Reading an antibody interface on small nuclear ribonucleoprotein F

Our target is small nuclear ribonucleoprotein F, here in the form shared across amniotes. It belongs to the Sm family, whose members assemble into a ring around RNA in the splicing machinery. This is the chain we work with.

Target: EDPRNLPLNPKPFLNGLTGKPVMVKLKWGMEYKGYLVSVDGYMNMQLANTEEYIDGALSGHLGEVLIRCNNVLYIRGVEEEEEDGEMRE

The site combines several surfaces. A helix offers K11, N15 and G16. Strands offer G19, K20, Y35 to D40, N44, Q46, A48 and L66. Between them lie loops with T18, G41, Y42, N49, E64, E80 and E81. So a binder meets greasy patches, exposed backbone and charges of both signs.

The binder is an antibody Fv, with a heavy chain (HC) and a light chain (LC). Residues are counted straight along each chain, not by an antibody numbering scheme.

Starting binder: VH: QVQLVESGAEVKKPGSSVKVSCKASGGTLRNSGVSWVRQAPGRGLEWMGRFLLFISRPNYAQNFPGRVTITADKSTSTVYMELRSLTSDDTAVYYCARQQGGYYMDVWGQGTMVTVSS VL: AIRMTQSPSTLSASVGDRVTITCRASQTIFDDLAWYQQKPGKAPKLLIYDATSLQSGVPSRFSGSGSGTEFTLTISSLQPDDFATYYCQQYDFTSPYTFGQGTRLEIK

Backbone model:
């Protein structure tokens, strides 16, 4: 119990992901990729255009999904797909 | 930064429709939503609905049943609000406002005055 | 729909005063509340989001507090530029957005 380790408020991090694609890993092993629409005060998350992944493979398309925070192992942002013809140096 | 520019003022007859545009410049609305909020002269703010561009989904306030349609053209970064079956009670300034997902409105257009009179 | 009630409806104050405006929600909205300032003929301007967070570029004399159903906007030392109408707005994701009816802050 180190007093210098204050609990992080995850809401600013989640607010920065709003409107962007995210990947949410559940404690049960499933992953959900979708757009983060909103986060409530309990850190529950609303996803839209959601795809389900099992063992890294797309297993289904879901519409709107509400994910309760207590089921979440982690959440991360994902990059949107690049358009054809994008160039890098 | 993102600026929102609305179409010009309109004078309409009762029973007609109005379509107000809201064009973003200086940035993108791709990860954002746009709300429409109106304000009658001397009155408060009234939310009408929104369009979430990242999922192409509108939501509407219940006090405009069947009268409001909000659409977007992502290629031009423009959002439109159409209000049908106008009455004099619809005389107001109509604002568009950018919002982060389903959150607060951080950038506002200049407002479009719509006057409905016989 | 979640009803937002502001008090007072009109407030008269002098430059240098500390002023407080209250916003009450008809059900919990957690911290999903924003405050806006509007001057005549102008669009609203965001002041506070998530109940307590100050928007970039807003003077530090503005502060927000509260959670759940009761929220407060405070101006610690009123300036001439602060005479305006103030609105709260809830954005609970289960409900359509609603604004309070507004508080007009007038010079005494």
């Amino acid at each position: 119990e180190d007093p210098r380790n204050l609990p992080l408020n995850p809401k600013p991090f989640l607010n920065g992901l709003t409107g962007k694609p995210v990947m949410v890993k559940l404690k049960w092993g499933m992953e959900y990729k979708g757009y983060l629409v909103s986060v409530d005060g309990y850190m529950n998350m609303q996803l839209a255009n959601t795809e389900e992944y099992i063992d890294g493979a797309l297993s289904g398309h879901l519409g709107e999904v509400l994910i309760r925070c207590n089921n979440v192992l982690y959440i991360r942002g994902v990059e949107e797909e690049e358009e054809d013809g994008e160039m890098r140096e | 930064q993102v600026q929102l520019v609305e179409s010009g003022a309109e004078v309409k007859k009762p029973g007609s429709s109005v379509k107000v545009s809201c064009k973003a410049s200086g940035g993108t609305l791709r990860n954002s939503g746009v709300s429409w909020v109106r304000q009658a002269p001397g009155r408060g703010l009234e939310w009408m609905g929104r369009f979430l561009l990242f999922i192409s989904r509108p939501n509407y306030a219940q006090n405009f049943p069947g009268r409001v349609t909000i659409t977007a053209d992502k290629s031009t970064s423009t959002v439109y609000m159409e209000l049908r079956s106008l009455t004099s009670d619809d005389t107001a300034v109509y604002y568009c406002a950018r919002q982060q997902g389903g959150y607060y409105m951080d950038v506002w257009g200049q407002g479009t005055m719509v006057t409905v009179s016989s | 729909a979640i009803r937002m009630t502001q008090s007072p409806s009109t407030l008269s104050a002098s430059v240098g005063d500390r002023v407080t405006i209250t916003c009450r929600a008809s059900q919990t909205i957690f911290d999903d509340l924003a405050w806006y300032q509007q001057k005549p003929g102008k669009a609203p301007k965001l002041l506070i989001y998530d109940a307590t967070s100050l928007q970039s570029g807003v003077p530090s004399r503005f502060s927000g507090s509260g959670s759940g159903t009761e929220f407060t906007l405070t101006i610690s030392s009123l300036q001439p530029d602060d005479f305006a109408t103030y609105y709260c707005q809830q954005y609970d994701f289960t409900s359509p957005y609603t604004f309070g009816q507004g508080t007009r802050l007038e010079i005494k």

In the starting model, HC F54 and I55 rest on the target's strands, HC G102 pairs backbone to backbone with V37, and LC D31, D32 and D50 face K11. Please keep one caution in mind: the structures and the binding outcomes here all come from computation, and none was measured at the bench.

Would HC G102Q be considered an affinity-maturing change? G102 sits in CDR-H3 and contributes that backbone hydrogen bond to the target's V37. No, predicted affinity stays flat, and the best design so far is still the start. Q102 keeps the backbone bond and adds side-chain packing on V37, while HC Y103 gains a hydrogen bond to T18. Perhaps the added contacts matter little because the main link was already in place.

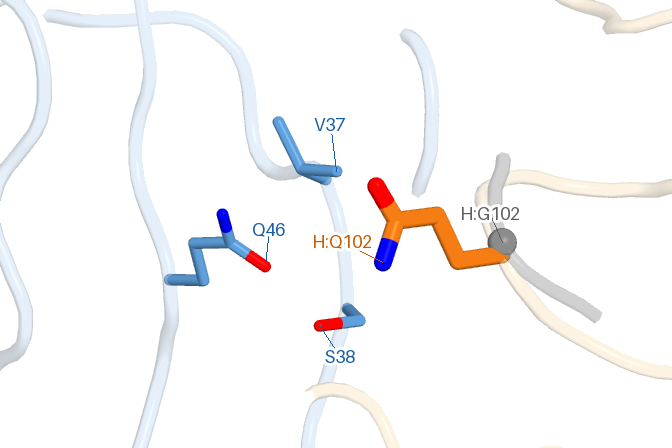
HC G102Q beside the target's V37, S38 and Q46, with the old side chain in gray, the new one in orange and the target in blue. Throughout, dashed lines are the polar contacts of just the one model drawn; the discussion ignores those that don't recur across predictions.

I hope you don't mind my asking, but does HC N31T reduce how well the binder holds onto the target? N31, in CDR-H1, hydrogen-bonds to the backbone of the target's G19 and packs on G19 and K20. No, the predicted hold is about the same, so the start remains our reference. T31 still packs on G19 but loses the hydrogen bond and the K20 contact. That polar contact seems to be worth little here.

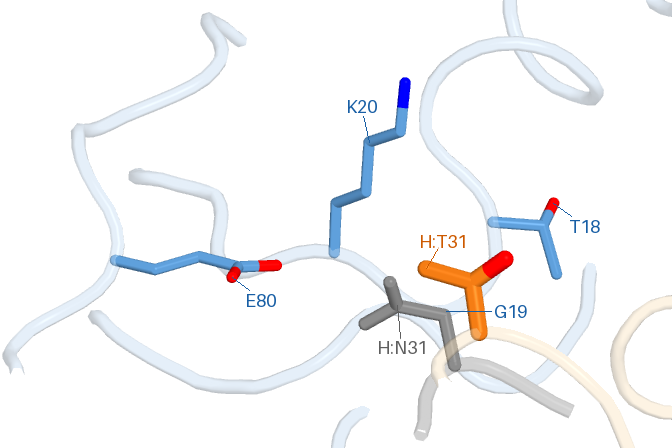
HC N31T near the target's T18, G19, K20 and E80.

Suppose we are deciding whether to order a design with two mutations, HC N31A/LC D50H. Is it better or worse than the best design so far? We have just met N31; D50, in CDR-L2, forms a salt bridge with the target's K11 and a hydrogen bond to N15. Neither: it is predicted to bind about equally well, and the start stays in place. A31 keeps only packing on G19. H50 keeps the bond to N15 and packs there, but gives up the salt bridge. The pair costs little, though we cannot say what each mutation does alone.

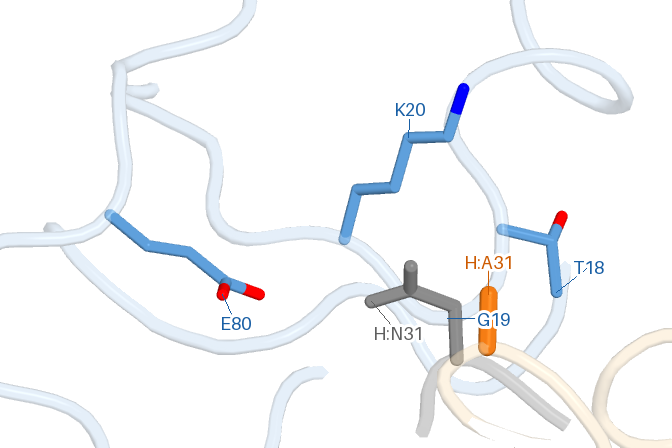
HC N31A, from the HC N31A/LC D50H design, near the target's T18, G19, K20 and E80.

Would LC F30I mature affinity? F30 lies in CDR-L1 and packs on the target's G41 and Y42. Yes, the model predicts better binding, and this becomes the best design so far. I30 packs on D40 as well as G41 and Y42, and HC R57 gains a hydrogen bond to N49. A compact, greasy side chain may simply suit this loop better than a flat ring.

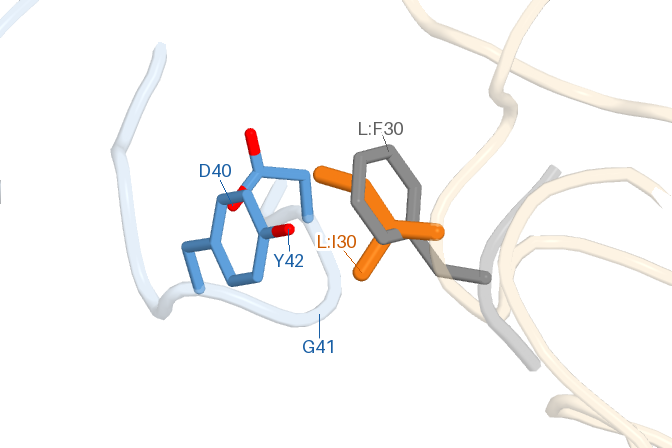
LC F30I against the target's D40, G41 and Y42.

Now take that new I30 and make it acidic. Does LC I30D weaken the hold? The isoleucine is packing on the target's D40, G41 and Y42. Yes, the hold is predicted to be reduced, and I30 stays. D30 loses the packing and places a negative charge close to D40, which is also negative. Like charges repel, so that is the likely reason.

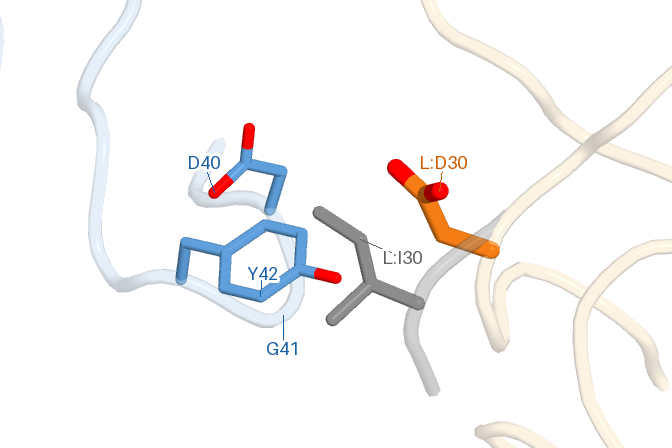
LC I30D beside the target's D40, G41 and Y42.

What about LC F93Q: would it bind better or worse than the best design so far? F93, in CDR-L3, packs on the target's S38, V39, D40, N44 and L66. Neither; predicted binding is about the same, and F93 is kept. Q93 packs only on D40, but it hydrogen-bonds to S38 and to the backbone of S38 and N44. The new polar contacts may roughly repay the lost packing.

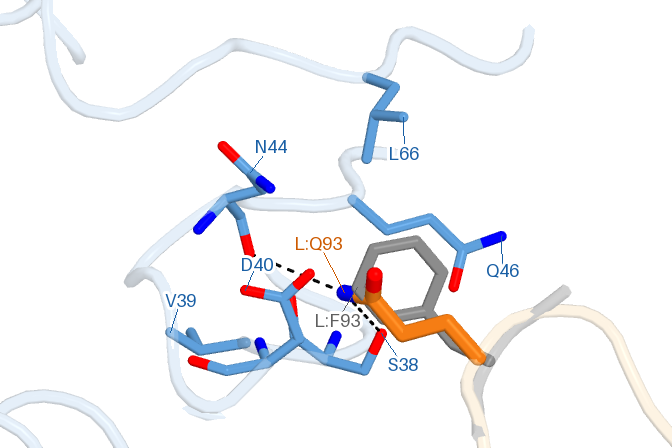
LC F93Q among the target's S38, V39, D40, N44, Q46 and L66.

Would HC G101L be an affinity-maturing change? G101, in CDR-H3, makes only slight contact with the target's T18 and V37, so it might look like free space. No, it is predicted to erode affinity severely, and the glycine stays. The model gives no trustworthy placement for L101, so we have no new contacts to read. One inference is that the loop has little tolerance for a bulky side chain here.

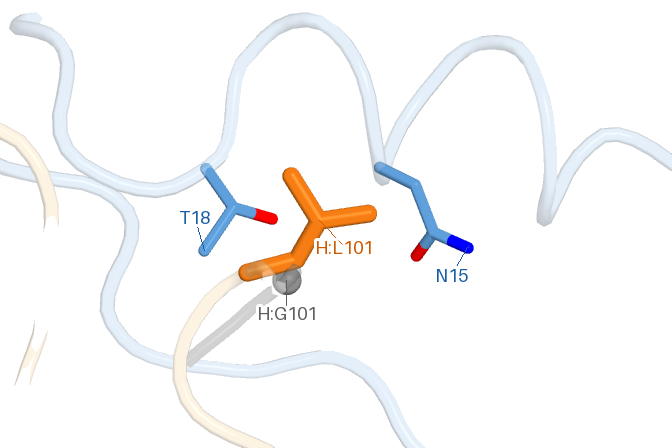
HC G101L near the target's N15 and T18.

Next door, does HC Y103L loosen the binder's grip? Y103 packs on the target's S38 and hydrogen-bonds to the backbone of V39. No, the grip is predicted to become much firmer, and this is the new best design so far. L103 gives up the hydrogen bond but packs on N15, T18 and S38. Elsewhere, HC Q100 gains a hydrogen bond to the backbone of T18, and LC D32 packs on D40. The broader greasy packing probably outweighs the lost polar contact.

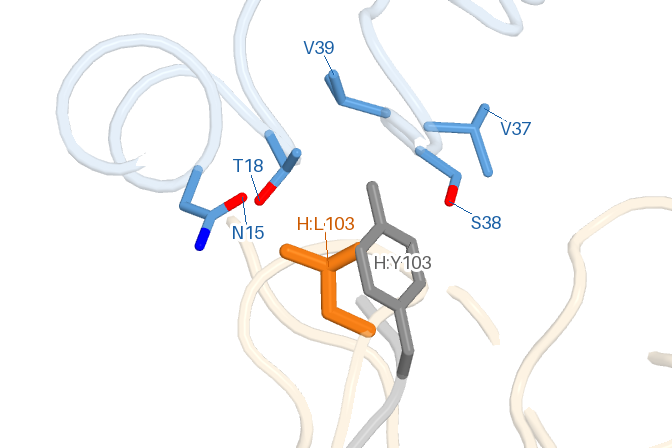
HC Y103L with the target's N15, T18, V37, S38 and V39.

Back to the light chain: if we ordered LC F93S, would it beat the best design so far? F93 now packs on the target's S38, V39, D40, N44, Q46 and L66. Worse; binding is predicted to drop, and F93 remains. S93 only grazes S38 and Q46. Serine is probably too small to replace the ring's packing, and it gains none of the hydrogen bonds modelled for glutamine.

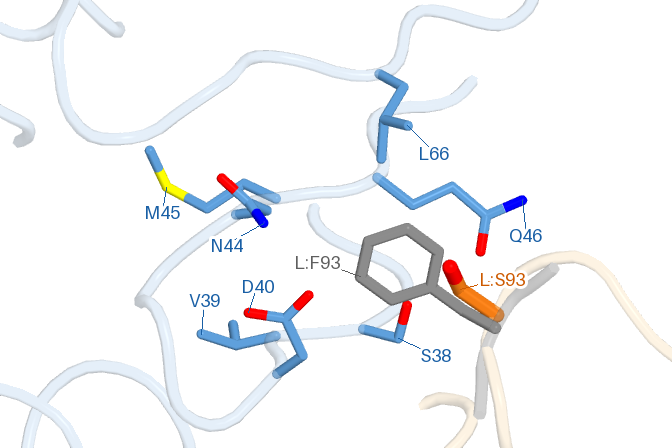
LC F93S among the target's S38, V39, D40, N44, M45, Q46 and L66.

Would HC N31S improve affinity? At this stage N31 hydrogen-bonds to the backbone of the target's G19 and to E80, and packs on G19 and K20. No, predicted affinity stays level, and N31 is retained. S31 keeps the G19 bond and packing but loses K20 and E80, while HC Q100 loses its bond to the backbone of T18. As with threonine, the position seems forgiving.

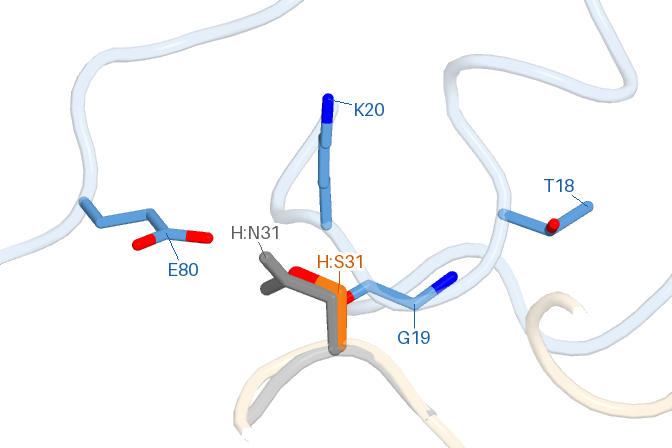
HC N31S near the target's T18, G19, K20 and E80.

Does HC F54S reduce the hold on the target? F54, in CDR-H2, packs on the target's G19, Y35 and V37. Yes, the predicted loss is large, and F54 stays. S54 has no reliable modelled position, so its contacts remain unknown. Still, a small polar side chain cannot supply the packing of an aromatic ring, and that is a reasonable suspect.

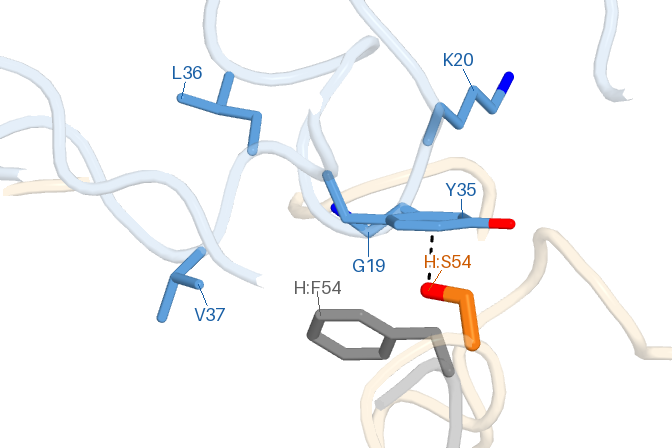
HC F54S beside the target's G19, K20, Y35, L36 and V37.

Here is a stranger case, LC D92I/Y97W. Both residues sit in CDR-L3, and neither has a steady contact with the target. Is the double mutant better or worse? Better; binding is predicted to improve, and the pair is carried forward. Yet I92 and W97 make no steady target contact either, while HC Q100 loses its bond to the backbone of T18 and LC F93 loses packing on V39. The contacts do not explain the gain, and nothing here divides the credit.

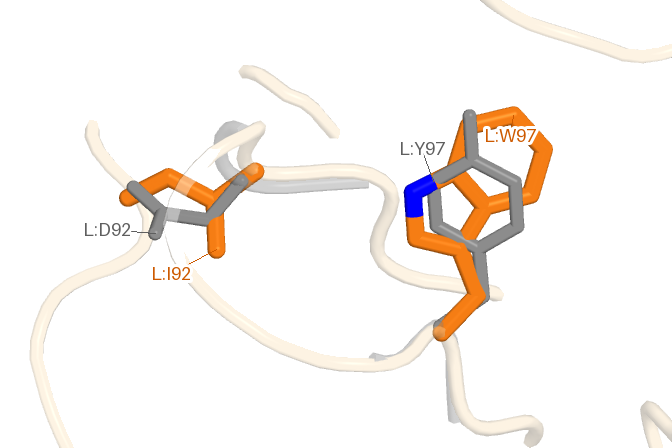
LC D92I/Y97W, with no target residue close enough to be drawn.

Would HC L52S/LC F93W mature affinity? L52, in CDR-H2, only brushes the target's V37; F93 packs on S38, D40, Q46 and L66. No, affinity is predicted to fall heavily, and both original residues stay. Neither S52 nor W93 has a dependable modelled position. The mutations came together, so the damage cannot be pinned on either one.

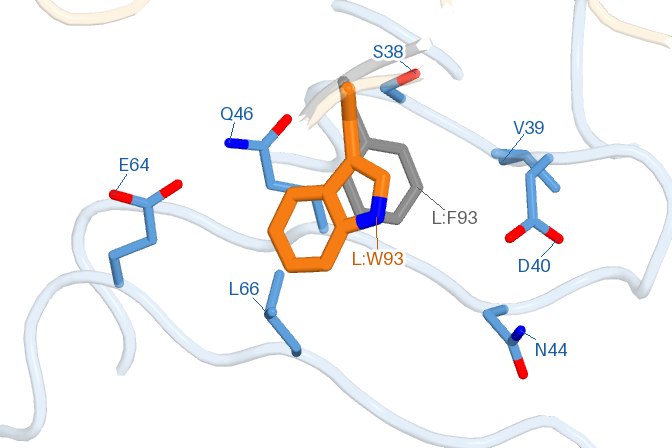
LC F93W, from the HC L52S/LC F93W design, laid onto the earlier design's pose near the target's S38, V39, D40, N44, Q46, E64 and L66.

Does HC G101N, a smaller step than leucine, cost the binder its hold? G101 lightly touches the target's T18, G19 and V37. Yes, the hold is predicted to weaken greatly, and the glycine stays again. N101 makes only slight contact with N15, G16 and T18. The backbone bond between HC G102 and V37 disappears, as do HC Q100's bonds to T18 and the backbone of N15. LC D31 gains a salt bridge with K11, and LC F93 packs on V37, but neither rescues the design. With leucine also failing, this spot may need the absence of a side chain.

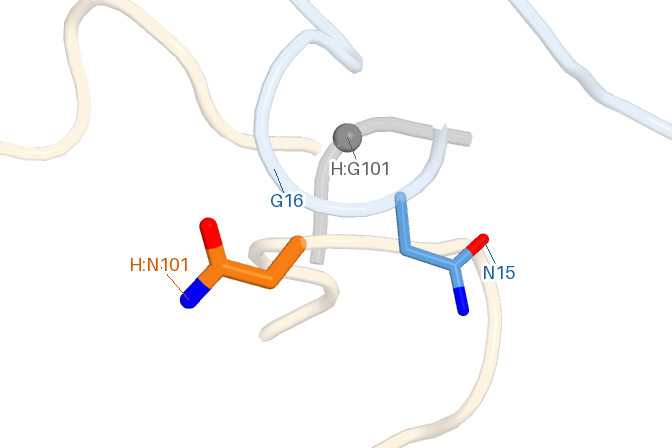
HC G101N near the target's N15 and G16, with the old binder laid onto the new pose.

One last order to consider: is LC F93H better or worse than the best design so far? F93 is packing on the target's S38, D40, Q46 and L66. Worse; predicted binding drops sharply, and F93 stays. H93 barely reaches S38 and Q46. LC D31 and D32 gain salt bridges with K11, but HC N31 loses K20, and HC Q100 loses its bonds to T18 and the backbone of N15. Histidine is more polar than phenylalanine, and probably replaces its greasy packing poorly.

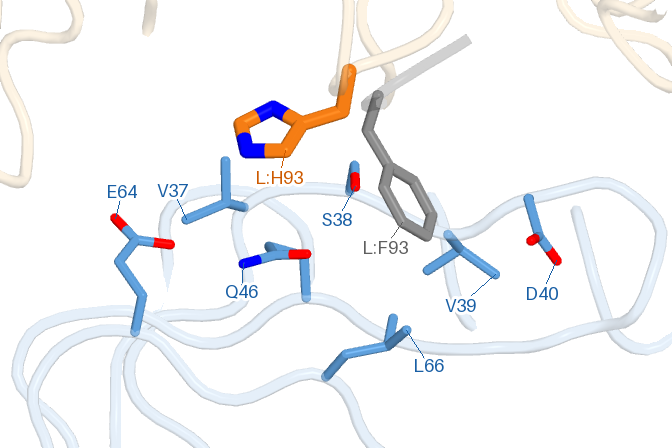
LC F93H among the target's V37, S38, V39, D40, Q46, E64 and L66.

So the overall best is the design carrying LC F30I, HC Y103L and LC D92I/Y97W, predicted to bind far better than the start.

Final binder: VH: QVQLVESGAEVKKPGSSVKVSCKASGGTLRNSGVSWVRQAPGRGLEWMGRFLLFISRPNYAQNFPGRVTITADKSTSTVYMELRSLTSDDTAVYYCARQQGGLYMDVWGQGTMVTVSS VL: AIRMTQSPSTLSASVGDRVTITCRASQTIIDDLAWYQQKPGKAPKLLIYDATSLQSGVPSRFSGSGSGTEFTLTISSLQPDDFATYYCQQYIFTSPWTFGQGTRLEIK

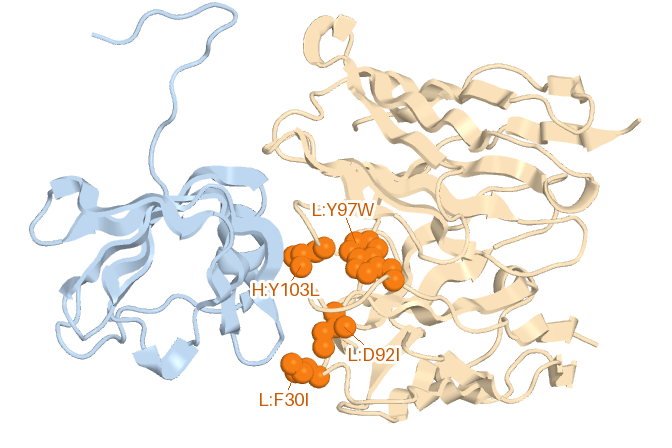
The whole final complex, with the target in pale blue, the binder in pale orange and the side chains that differ from the start as orange spheres.

What, then, does this target want from a binder? The predictions favor greasy side chains over its strands and nearby loops. Keep an aromatic ring at HC 54 for G19, Y35 and V37, and leucine at HC 103 for N15, T18 and S38. At LC 30, choose isoleucine over phenylalanine, and avoid an acid beside D40.

At LC 93, phenylalanine is the safest choice. Glutamine held level in an earlier background, serine and histidine did not, and tryptophan was seen only alongside another mutation. Leave HC 101 as glycine; HC 102 tolerates glutamine while its backbone bond to V37 survives. HC 31 is permissive, so polishing its polar contacts promises little. The acids near K11 look sensible, but extra salt bridges did not save a design that had lost contacts elsewhere. Finally, keep LC I92 and W97 together, since their predicted benefit is known only as a pair and its cause remains open.